An aspartate at the start of a helix, just past a glycine-rich loop, was the most distinctive residue of this site on an SDR family oxidoreductase from the Terrabacteria group. The partner was a 94-residue minibinder with two helices. Every structure and outcome here came from computational prediction, and none was confirmed by experiment.

Target sequence: MTLQGKRVLITGASGDLGRAMAHRFFDLGADLALQYRTGSAAVEPLVLAGKEAGREVFTVAADLTLPDGAERLADAVGSRWEHLDGLVNNAGGARPQAFDAIAPDEWEQSLRLNLTAPFRLIQLFLPALRARSGAVLNISSVAALTGGAFGPAYAAGKAGLIGLTRSAARDLGRHGVRVNALAPGPVDSAMTSSLPAEALDSIIGTTALRRLVDPREIADTAAFLLASGTAVTGQTLVVDAGRHFV

Starting binder: GIIELIEMLIAQLQAWVAKLKKEVDVLEAEVAVLRKQVDALEGGGNAGKYPKEIKELKEQIETKDNKIQGKTNKIMRAADVIDMPEDALEAAKS

This is the structural model for those sequences.
Amino acid sequence: MTLQGKRVLITGASGDLGRAMAHRFFDLGADLALQYRTGSAAVEPLVLAGKEAGREVFTVAADLTLPDGAERLADAVGSRWEHLDGLVNNAGGARPQAFDAIAPDEWEQSLRLNLTAPFRLIQLFLPALRARSGAVLNISSVAALTGGAFGPAYAAGKAGLIGLTRSAARDLGRHGVRVNALAPGPVDSAMTSSLPAEALDSIIGTTALRRLVDPREIADTAAFLLASGTAVTGQTLVVDAGRHFV
Amino acid sequence: GIIELIEMLIAQLQAWVAKLKKEVDVLEAEVAVLRKQVDALEGGGNAGKYPKEIKELKEQIETKDNKIQGKTNKIMRAADVIDMPEDALEAAKS
Repeated sequence: MTLQGKRVLITGASGDLGRAMAHRFFDLGADLALQYRTGSAAVEPLVLAGKEAGREVFTVAADLTLPDGAERLADAVGSRWEHLDGLVNNAGGARPQAFDAIAPDEWEQSLRLNLTAPFRLIQLFLPALRARSGAVLNISSVAALTGGAFGPAYAAGKAGLIGLTRSAARDLGRHGVRVNALAPGPVDSAMTSSLPAEALDSIIGTTALRRLVDPREIADTAAFLLASGTAVTGQTLVVDAGRHFV
Repeated sequence: GIIELIEMLIAQLQAWVAKLKKEVDVLEAEVAVLRKQVDALEGGGNAGKYPKEIKELKEQIETKDNKIQGKTNKIMRAADVIDMPEDALEAAKS
């Protein structure tokens, strides 16, 4: 499995899953465009590693909650790359919302970040993806399947990514462009490390594998879907240590 | 009973996440103020006059942006983890 000579854009690259995927794809030979909103320090070591290795690894600051955020990102990447082999829609955001207190603009902002921006980026990069028979990976959530605990906007956006994945795969397959979703579950992270032991044990007890998912396992699955899963399109792969079956 | 205990733990996790979101909101408001200060020192007839002050403000922004990223990532992971209180109760009954 290789990404040698492949150009991959990862949104939300400063987060734990984004970093894990960025490092894995780099080790597999990819050049990287790394979008972030905040926390550029998290991705600077990889930018430096790219410079030292003669590889193209660069960052783009963009805010995908803004109406023109996807266009700004696409313009910045497009100024450097005419073609794209992989697009990972990993940027997202959740916030607790009581069902009866969600303001319309809060609902719209959540959908813009979690659903509309991924759609718009696929649309904007379609010529570049078609030119390379590239692949798209949408990072959804198990909340898409269960409703989650953070209210309907996050769950609706992440469920919408599954529908988008299926529709885009159908429309783009004739151009060799594959589109899949990955739904992560309980990942070993700074968040889970800060939980009380009883809460953590309860979460682990709901998994068939009786453990948290390592971020590197998410990255390995993402790499497979981008590089080697040549007959896999339109699918949602749940990577949650067997917490949910679909 | 066991059901009430699990419900209390889930409520504590949700409250902890709400606290993180409040901390992020405060940090973002502080960054917005600092960015306005940088814009004032870089703009108009001030260009090039205040390089040390601009550097110090940008370092403060960077520190706060790193905190925002860390807290935002925790919230994101919690959204994928705190998603099945009912399923946890059902598994405990098995």

That aspartate was target D16, which met binder N73 and R77 in the starting model. Helix 2 of the binder ran from target T38 and G39, past D16, toward F150 and R243, while helix 1 reached target R37, P96, M191 and L195. Each step was made on the current lead, initially the starting binder, and compared with it.

Step 1 was N66Y, which made for a far worse predicted binder. The helix 2 asparagine had only grazed target G39, S40 and A41, and with tyrosine the binder could not be placed reliably. There was probably too little room for a ring there. The swap was dropped.

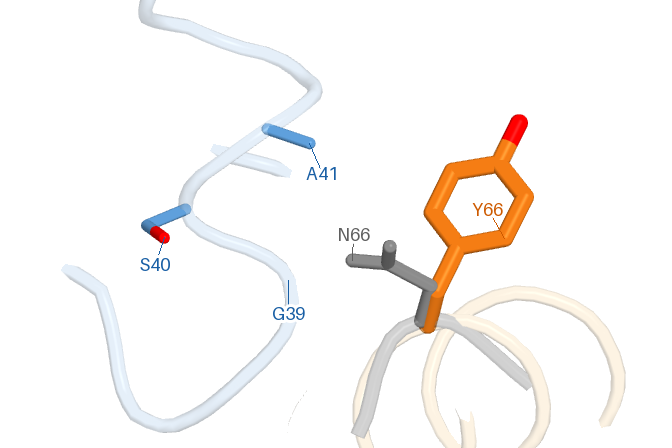
N66Y laid onto the earlier design's pose beside target G39, S40 and A41, with the old side chain gray, the new one orange and target residues blue. Here and below, any dashes link polar atoms that lie close in one sampled model; the description keeps to bonds found in a majority of the models.

In step 2, M76T was predicted to weaken binding greatly and was discarded. The methionine had reached from helix 2 to lie against target G92 and G93, whereas the variant had no dependable binding mode. Glycines leave backbone exposed for a long, flexible side chain to cover, and short, branched threonine presumably could not reach it.

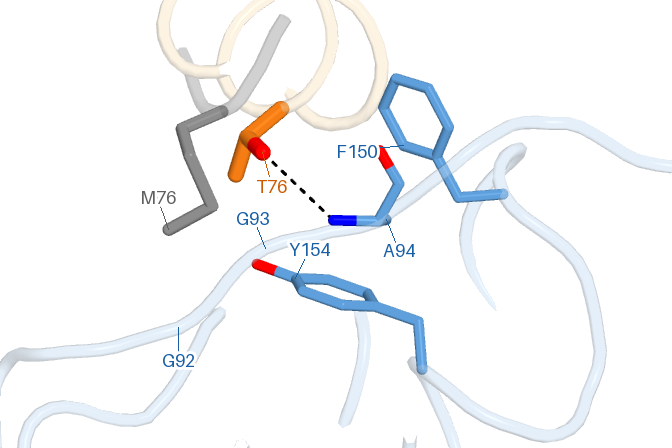
M76T with target G92, G93, A94, F150 and Y154.

Computationally, the binder carrying A78I in step 3 bound comparably to the current lead. On helix 2, alanine had rested against target M191. Isoleucine kept that contact and added target F150, while farther away binder E62 gained a hydrogen bond to target S40 but approached the like charge of target E44. The extra hydrophobic contact brought no net benefit, so A78 stayed.

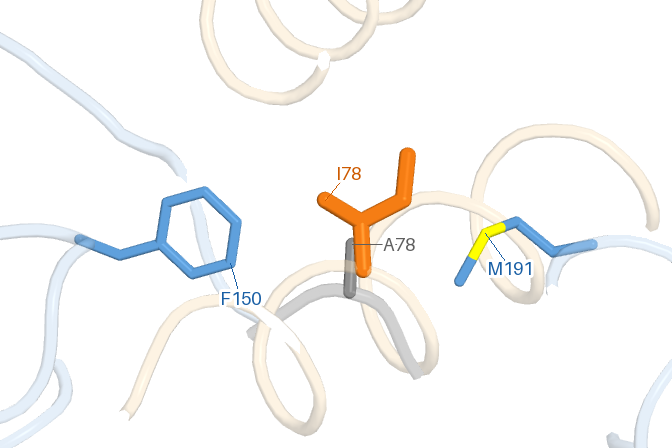
A78I with target F150 and M191.

Step 4 was D65H, a variant that the model suggested may well bind far less tightly than the current lead. The helix 2 aspartate had sat against target T38, and with the larger, mostly neutral histidine no convincing complex emerged. It was not kept.

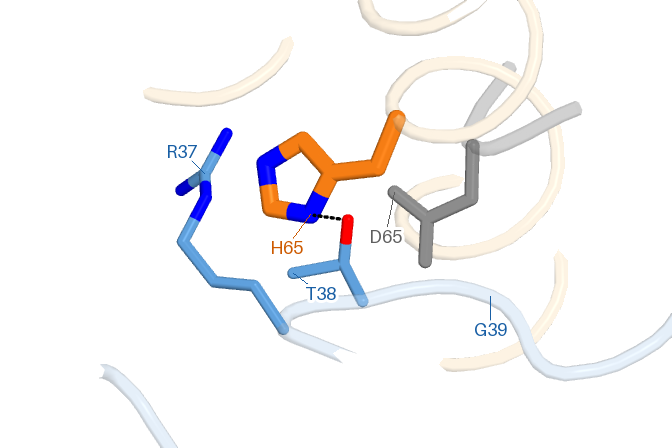
D65H with target R37, T38 and G39.

In step 5, the calculations indicated that D65N strongly disfavored complex formation. The contact with target T38 again gave way to an uncertain placement of the whole binder. Asparagine is nearly the size of aspartate, so the two swaps together pointed to the negative charge as the likely requirement, although the T38 contact did not explain why. D65 stayed.

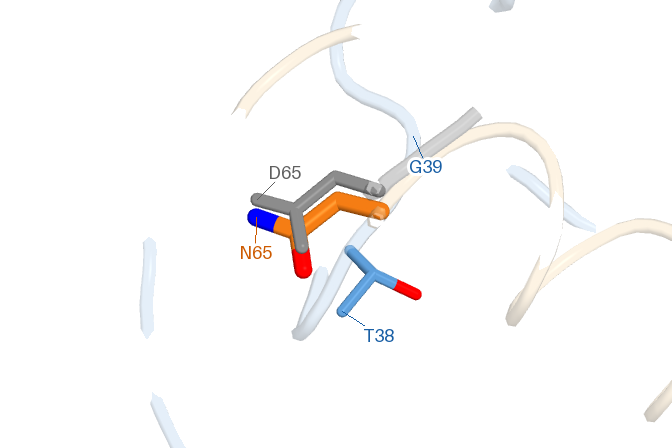
D65N laid onto the earlier design's pose beside target T38 and G39.

Step 6 brought K21G/A79L, and all told this variant was predicted to bind far more strongly. On helix 1, K21 had brushed target R95, and glycine instead hydrogen-bonded to that arginine through its backbone. On helix 2, A79 had touched target F150 and Y154, while leucine lay against P96 and F150. Binder N66 also gained hydrogen bonds to the backbone of target S40 and A41, though binder V17 lost target F150.

Removing a positive charge near an arginine and filling a hydrophobic corner were both plausible benefits, but neither swap was tested alone. The pair became the current lead.

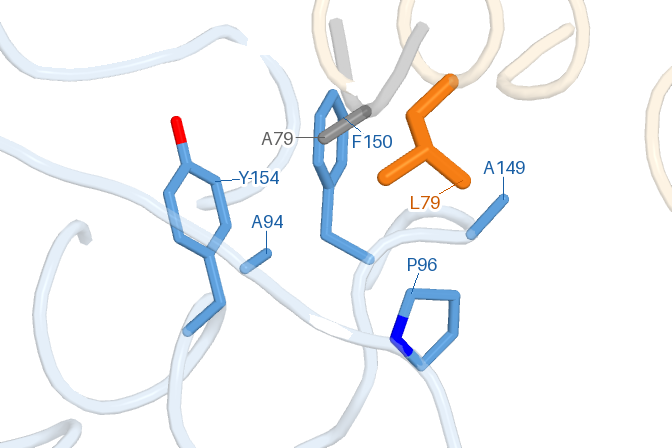
A79L with target A94, P96, A149, F150 and Y154.

In step 7, L5I/D83R made for a worse predicted binder and was set aside. Position 5, on helix 1, merely traded a faint contact with target E198 for one with A199. On helix 2, D83 had nestled against target G148 and A149, whereas arginine only skimmed target R243. Binder L79 also lost target P96. Bringing two arginines together may have hurt, but the paired swaps left the cause open.

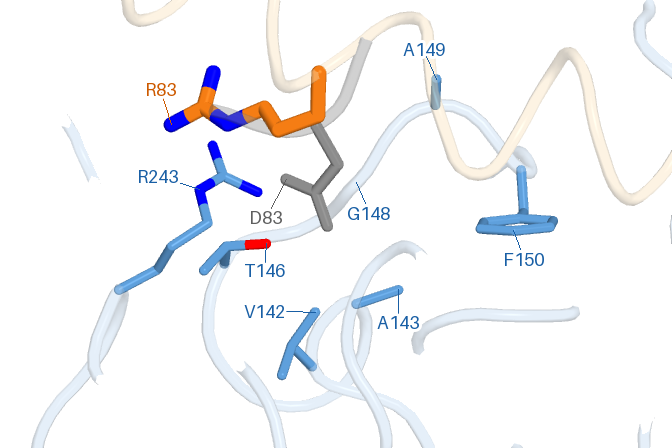
D83R with target residues including G148, A149, F150 and R243.

N73L, in step 8, was predicted to weaken binding severely. The helix 2 asparagine had hydrogen-bonded to the backbone of target D16, and the leucine variant found no trustworthy pose. A side chain unable to hydrogen-bond was probably a poor match for this polar spot, so N73 was retained.

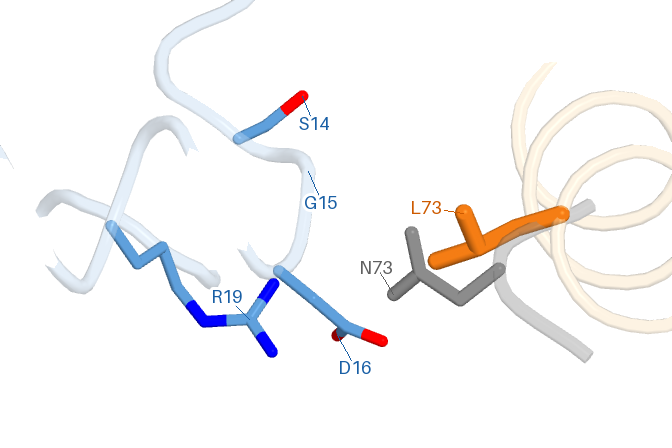
N73L with target S14, G15, D16 and R19.

In step 9, the binder carrying W16L was computed to bind more favorably than the current lead, and replaced it. Tryptophan on helix 1 had leaned on target M191, which leucine scarcely reached. Less contact did not by itself explain the gain. One possibility was that the bulky indole had crowded a methionine also used by helix 2.

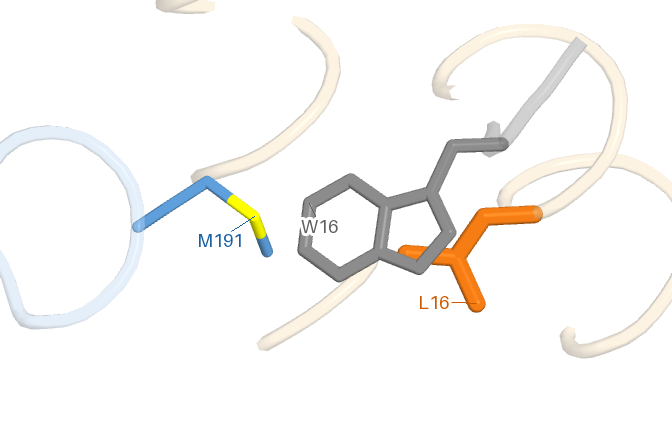
Binder W16L with target M191.

Step 10 was R77Y, which on the prediction may well bind less tightly than the current lead. The helix 2 arginine had formed a salt bridge with target D16 while lying along V187 and S189. Tyrosine kept those neighbors and added target M191, but offered D16 a neutral hydrogen bond, and binder N73 lost its bond to the D16 backbone. The charge pair seemed worth more than the added packing, and R77 stayed.

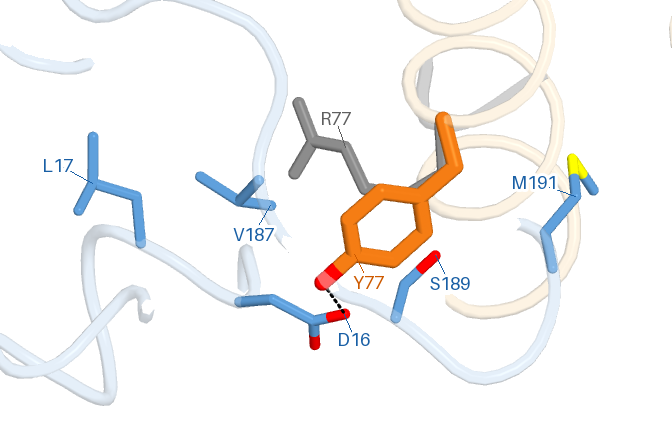
R77Y with target D16, L17, V187, S189 and M191.

For step 11, the calculations indicated that N73D was about neutral toward complex formation. Aspartate preserved the hydrogen bond to the backbone of target D16. It put a like charge beside that side chain but also formed a salt bridge with target R19, and these effects may have cancelled. Set beside N73L, this suggested that the position needed a small polar group. The current lead kept N73.

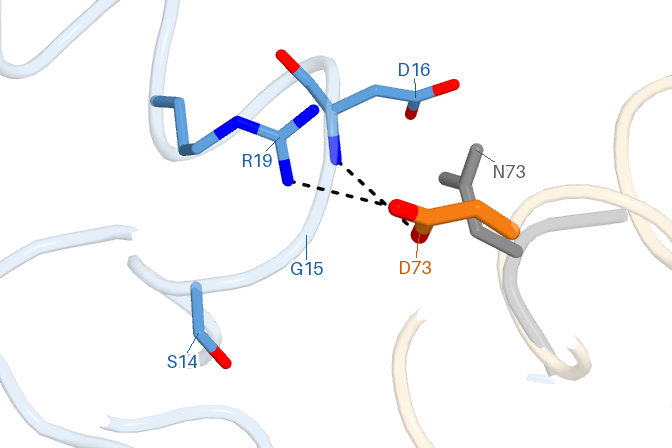
N73D with target S14, G15, D16 and R19.

All told, the Q69Y variant of step 12 bound more weakly in the model and was dropped. Glutamine on helix 2 had hydrogen-bonded to target S14 and T38. Tyrosine bonded to the S14 backbone and target R19 instead, while binder N66 and N73 lost their hydrogen bonds to the target backbone. The ring probably made room for itself at its neighbors' expense.

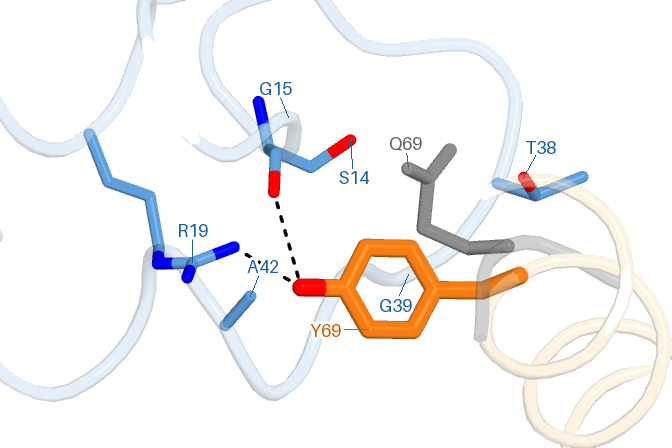
Q69Y with target S14, G15, R19, T38, G39 and A42.

In step 13, N66W made for a worse binder by prediction and was not carried on. Tryptophan lay against target A41 and A42 but gave up the asparagine's hydrogen bonds to the S40 and A41 backbone, and binder E62 lost its bond to target S40. As with tyrosine at this position, a large aromatic seemed a poor substitute for a compact amide.

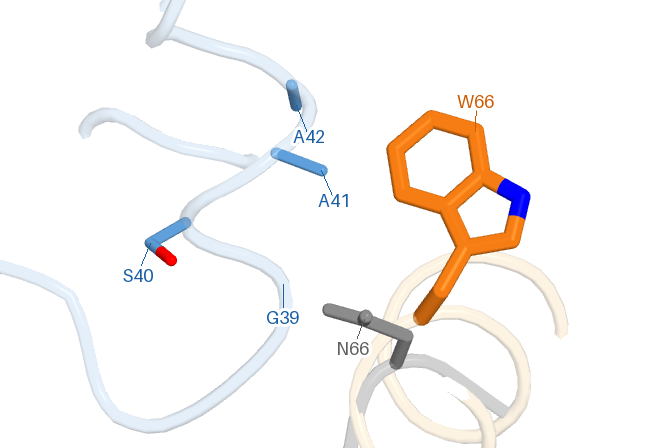
N66W with target G39, S40, A41 and A42.

Step 14, L16V/V81D, was predicted to weaken binding and was discarded. Valine at binder position 16 made no lasting contact with the target. On helix 2, V81 had touched target L195, whereas aspartate hydrogen-bonded to target S189 and sat against M191. Binder N73 also lost its hydrogen bonds to target D16. A charge in such greasy surroundings may have been costly, but its effect could not be separated from that of L16V.

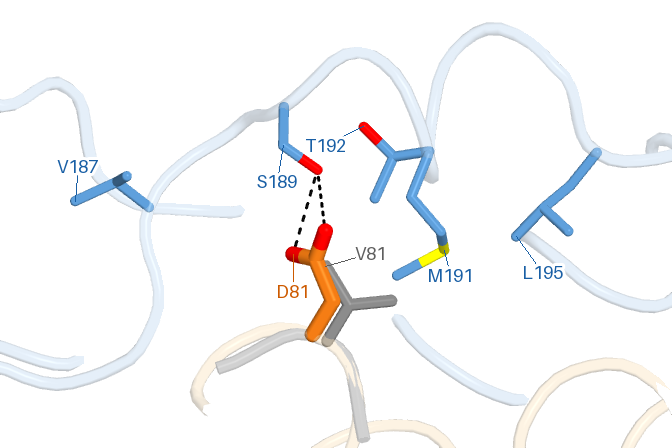
V81D with target V187, S189, M191, T192 and L195.

Computationally, the binder carrying D87A in step 15 bound much like the current lead. Neither side chain at this position late in helix 2 held a consistent target contact, which probably explained the indifference. Binder M84 picked up target R243 without evident benefit, and D87 stayed.

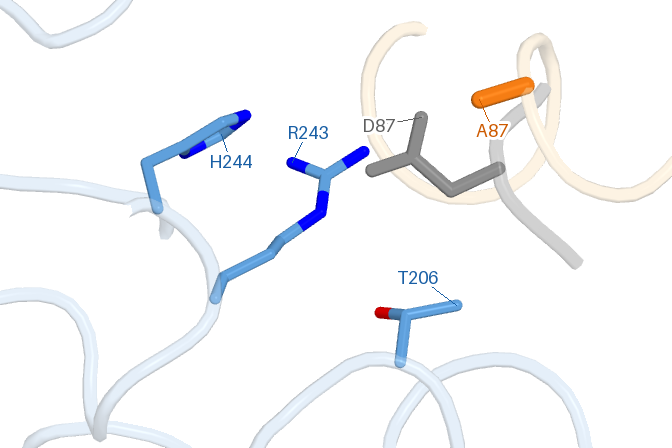
D87A with target T206, R243 and H244.

Step 16 was P85L, which taken alone may well bind more tightly than the current lead, according to the model. Proline had made no stable contact, while leucine settled against target I203. Binder R77 gained target M191 and binder L79 gained target A94, as binder N73 shifted from target D16 to the S14 backbone. The benefit could have come from the new hydrophobic contact, from relieving helix 2 of a proline, or both. This variant became the current lead.

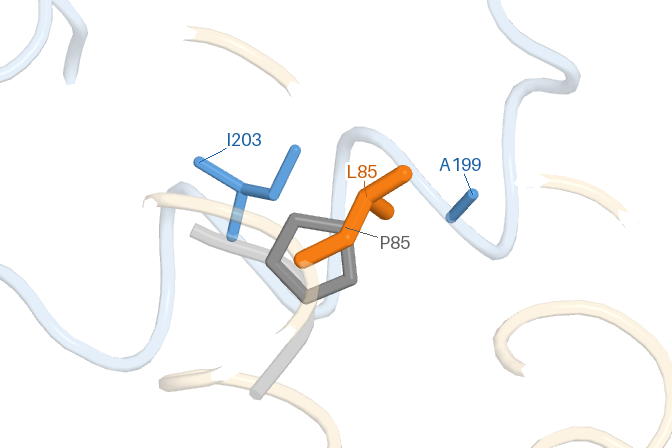
P85L with target A199 and I203.

In step 17, the calculations indicated that L16F neither favored nor disfavored complex formation appreciably. Phenylalanine, like leucine, only glanced off target M191. An aromatic ring smaller than tryptophan's thus appeared tolerable, but L16 stayed.

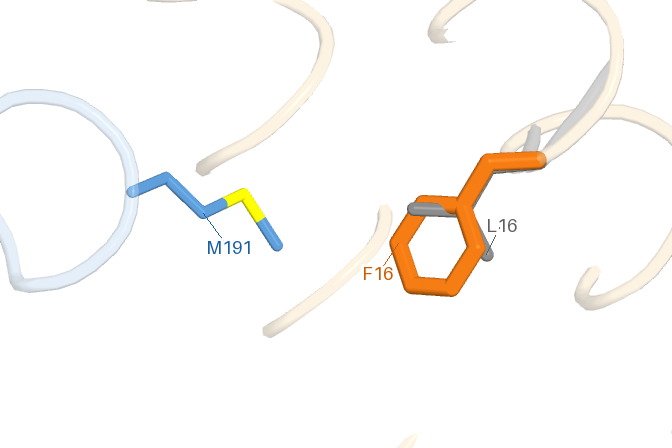
Binder L16F with target M191.

All told, the A91G variant of step 18 was expected to bind no differently and was not adopted. Alanine near the end of helix 2 had been in marginal contact with target T206, and glycine lost even that, so there was apparently little to lose.

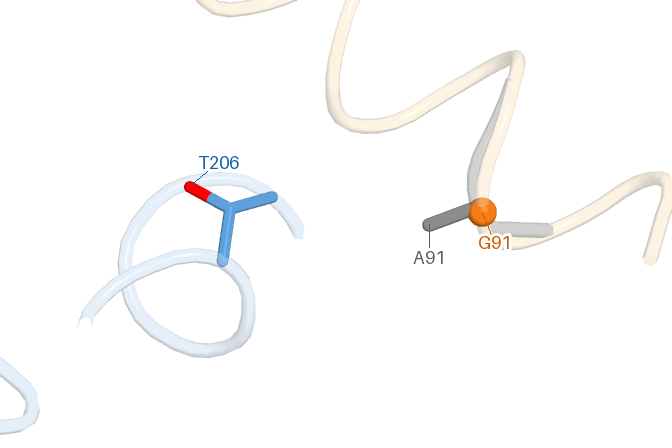
A91G with target T206.

The best design overall was the step 16 variant, which carried W16L/K21G/A79L/P85L. It had a confidently modelled interface and was predicted to bind far better than the start.

Final binder: GIIELIEMLIAQLQALVAKLGKEVDVLEAEVAVLRKQVDALEGGGNAGKYPKEIKELKEQIETKDNKIQGKTNKIMRALDVIDMLEDALEAAKS

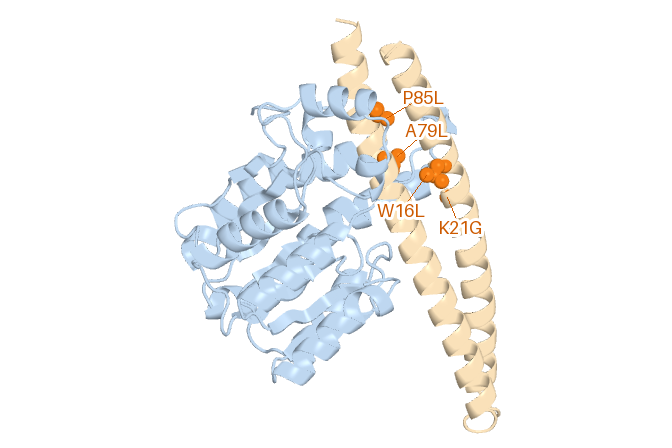
The whole final complex, with the target pale blue, the binder pale orange and side chains that differ from the start as orange spheres.

For this target, the predictions favored a helix that was polar along one stretch and largely hydrophobic along the next. The polar stretch called for aspartate at binder position 65 beside target T38, compact amides at 66 and 69 to hydrogen-bond with target S40, A41, S14 and T38, asparagine or aspartate at 73, and arginine at 77 to pair with target D16. The hydrophobic stretch did best with methionine at 76 over target G93 and A94, and leucine at 85 against target I203. At binder position 16, leucine or phenylalanine served well.

Paired swaps gave less direct support for binder G21 near target R95, binder L79 against target P96 and F150, binder V81 beside target M191 and L195, and binder D83, which formed a salt bridge with target R243 in the final model. Binder positions 78, 87 and 91 tolerated the swaps tried. The predictions argued against large aromatics at 66 and 69, tryptophan at 16, leucine at 73, threonine at 76, and giving up the charge at 65 or 77.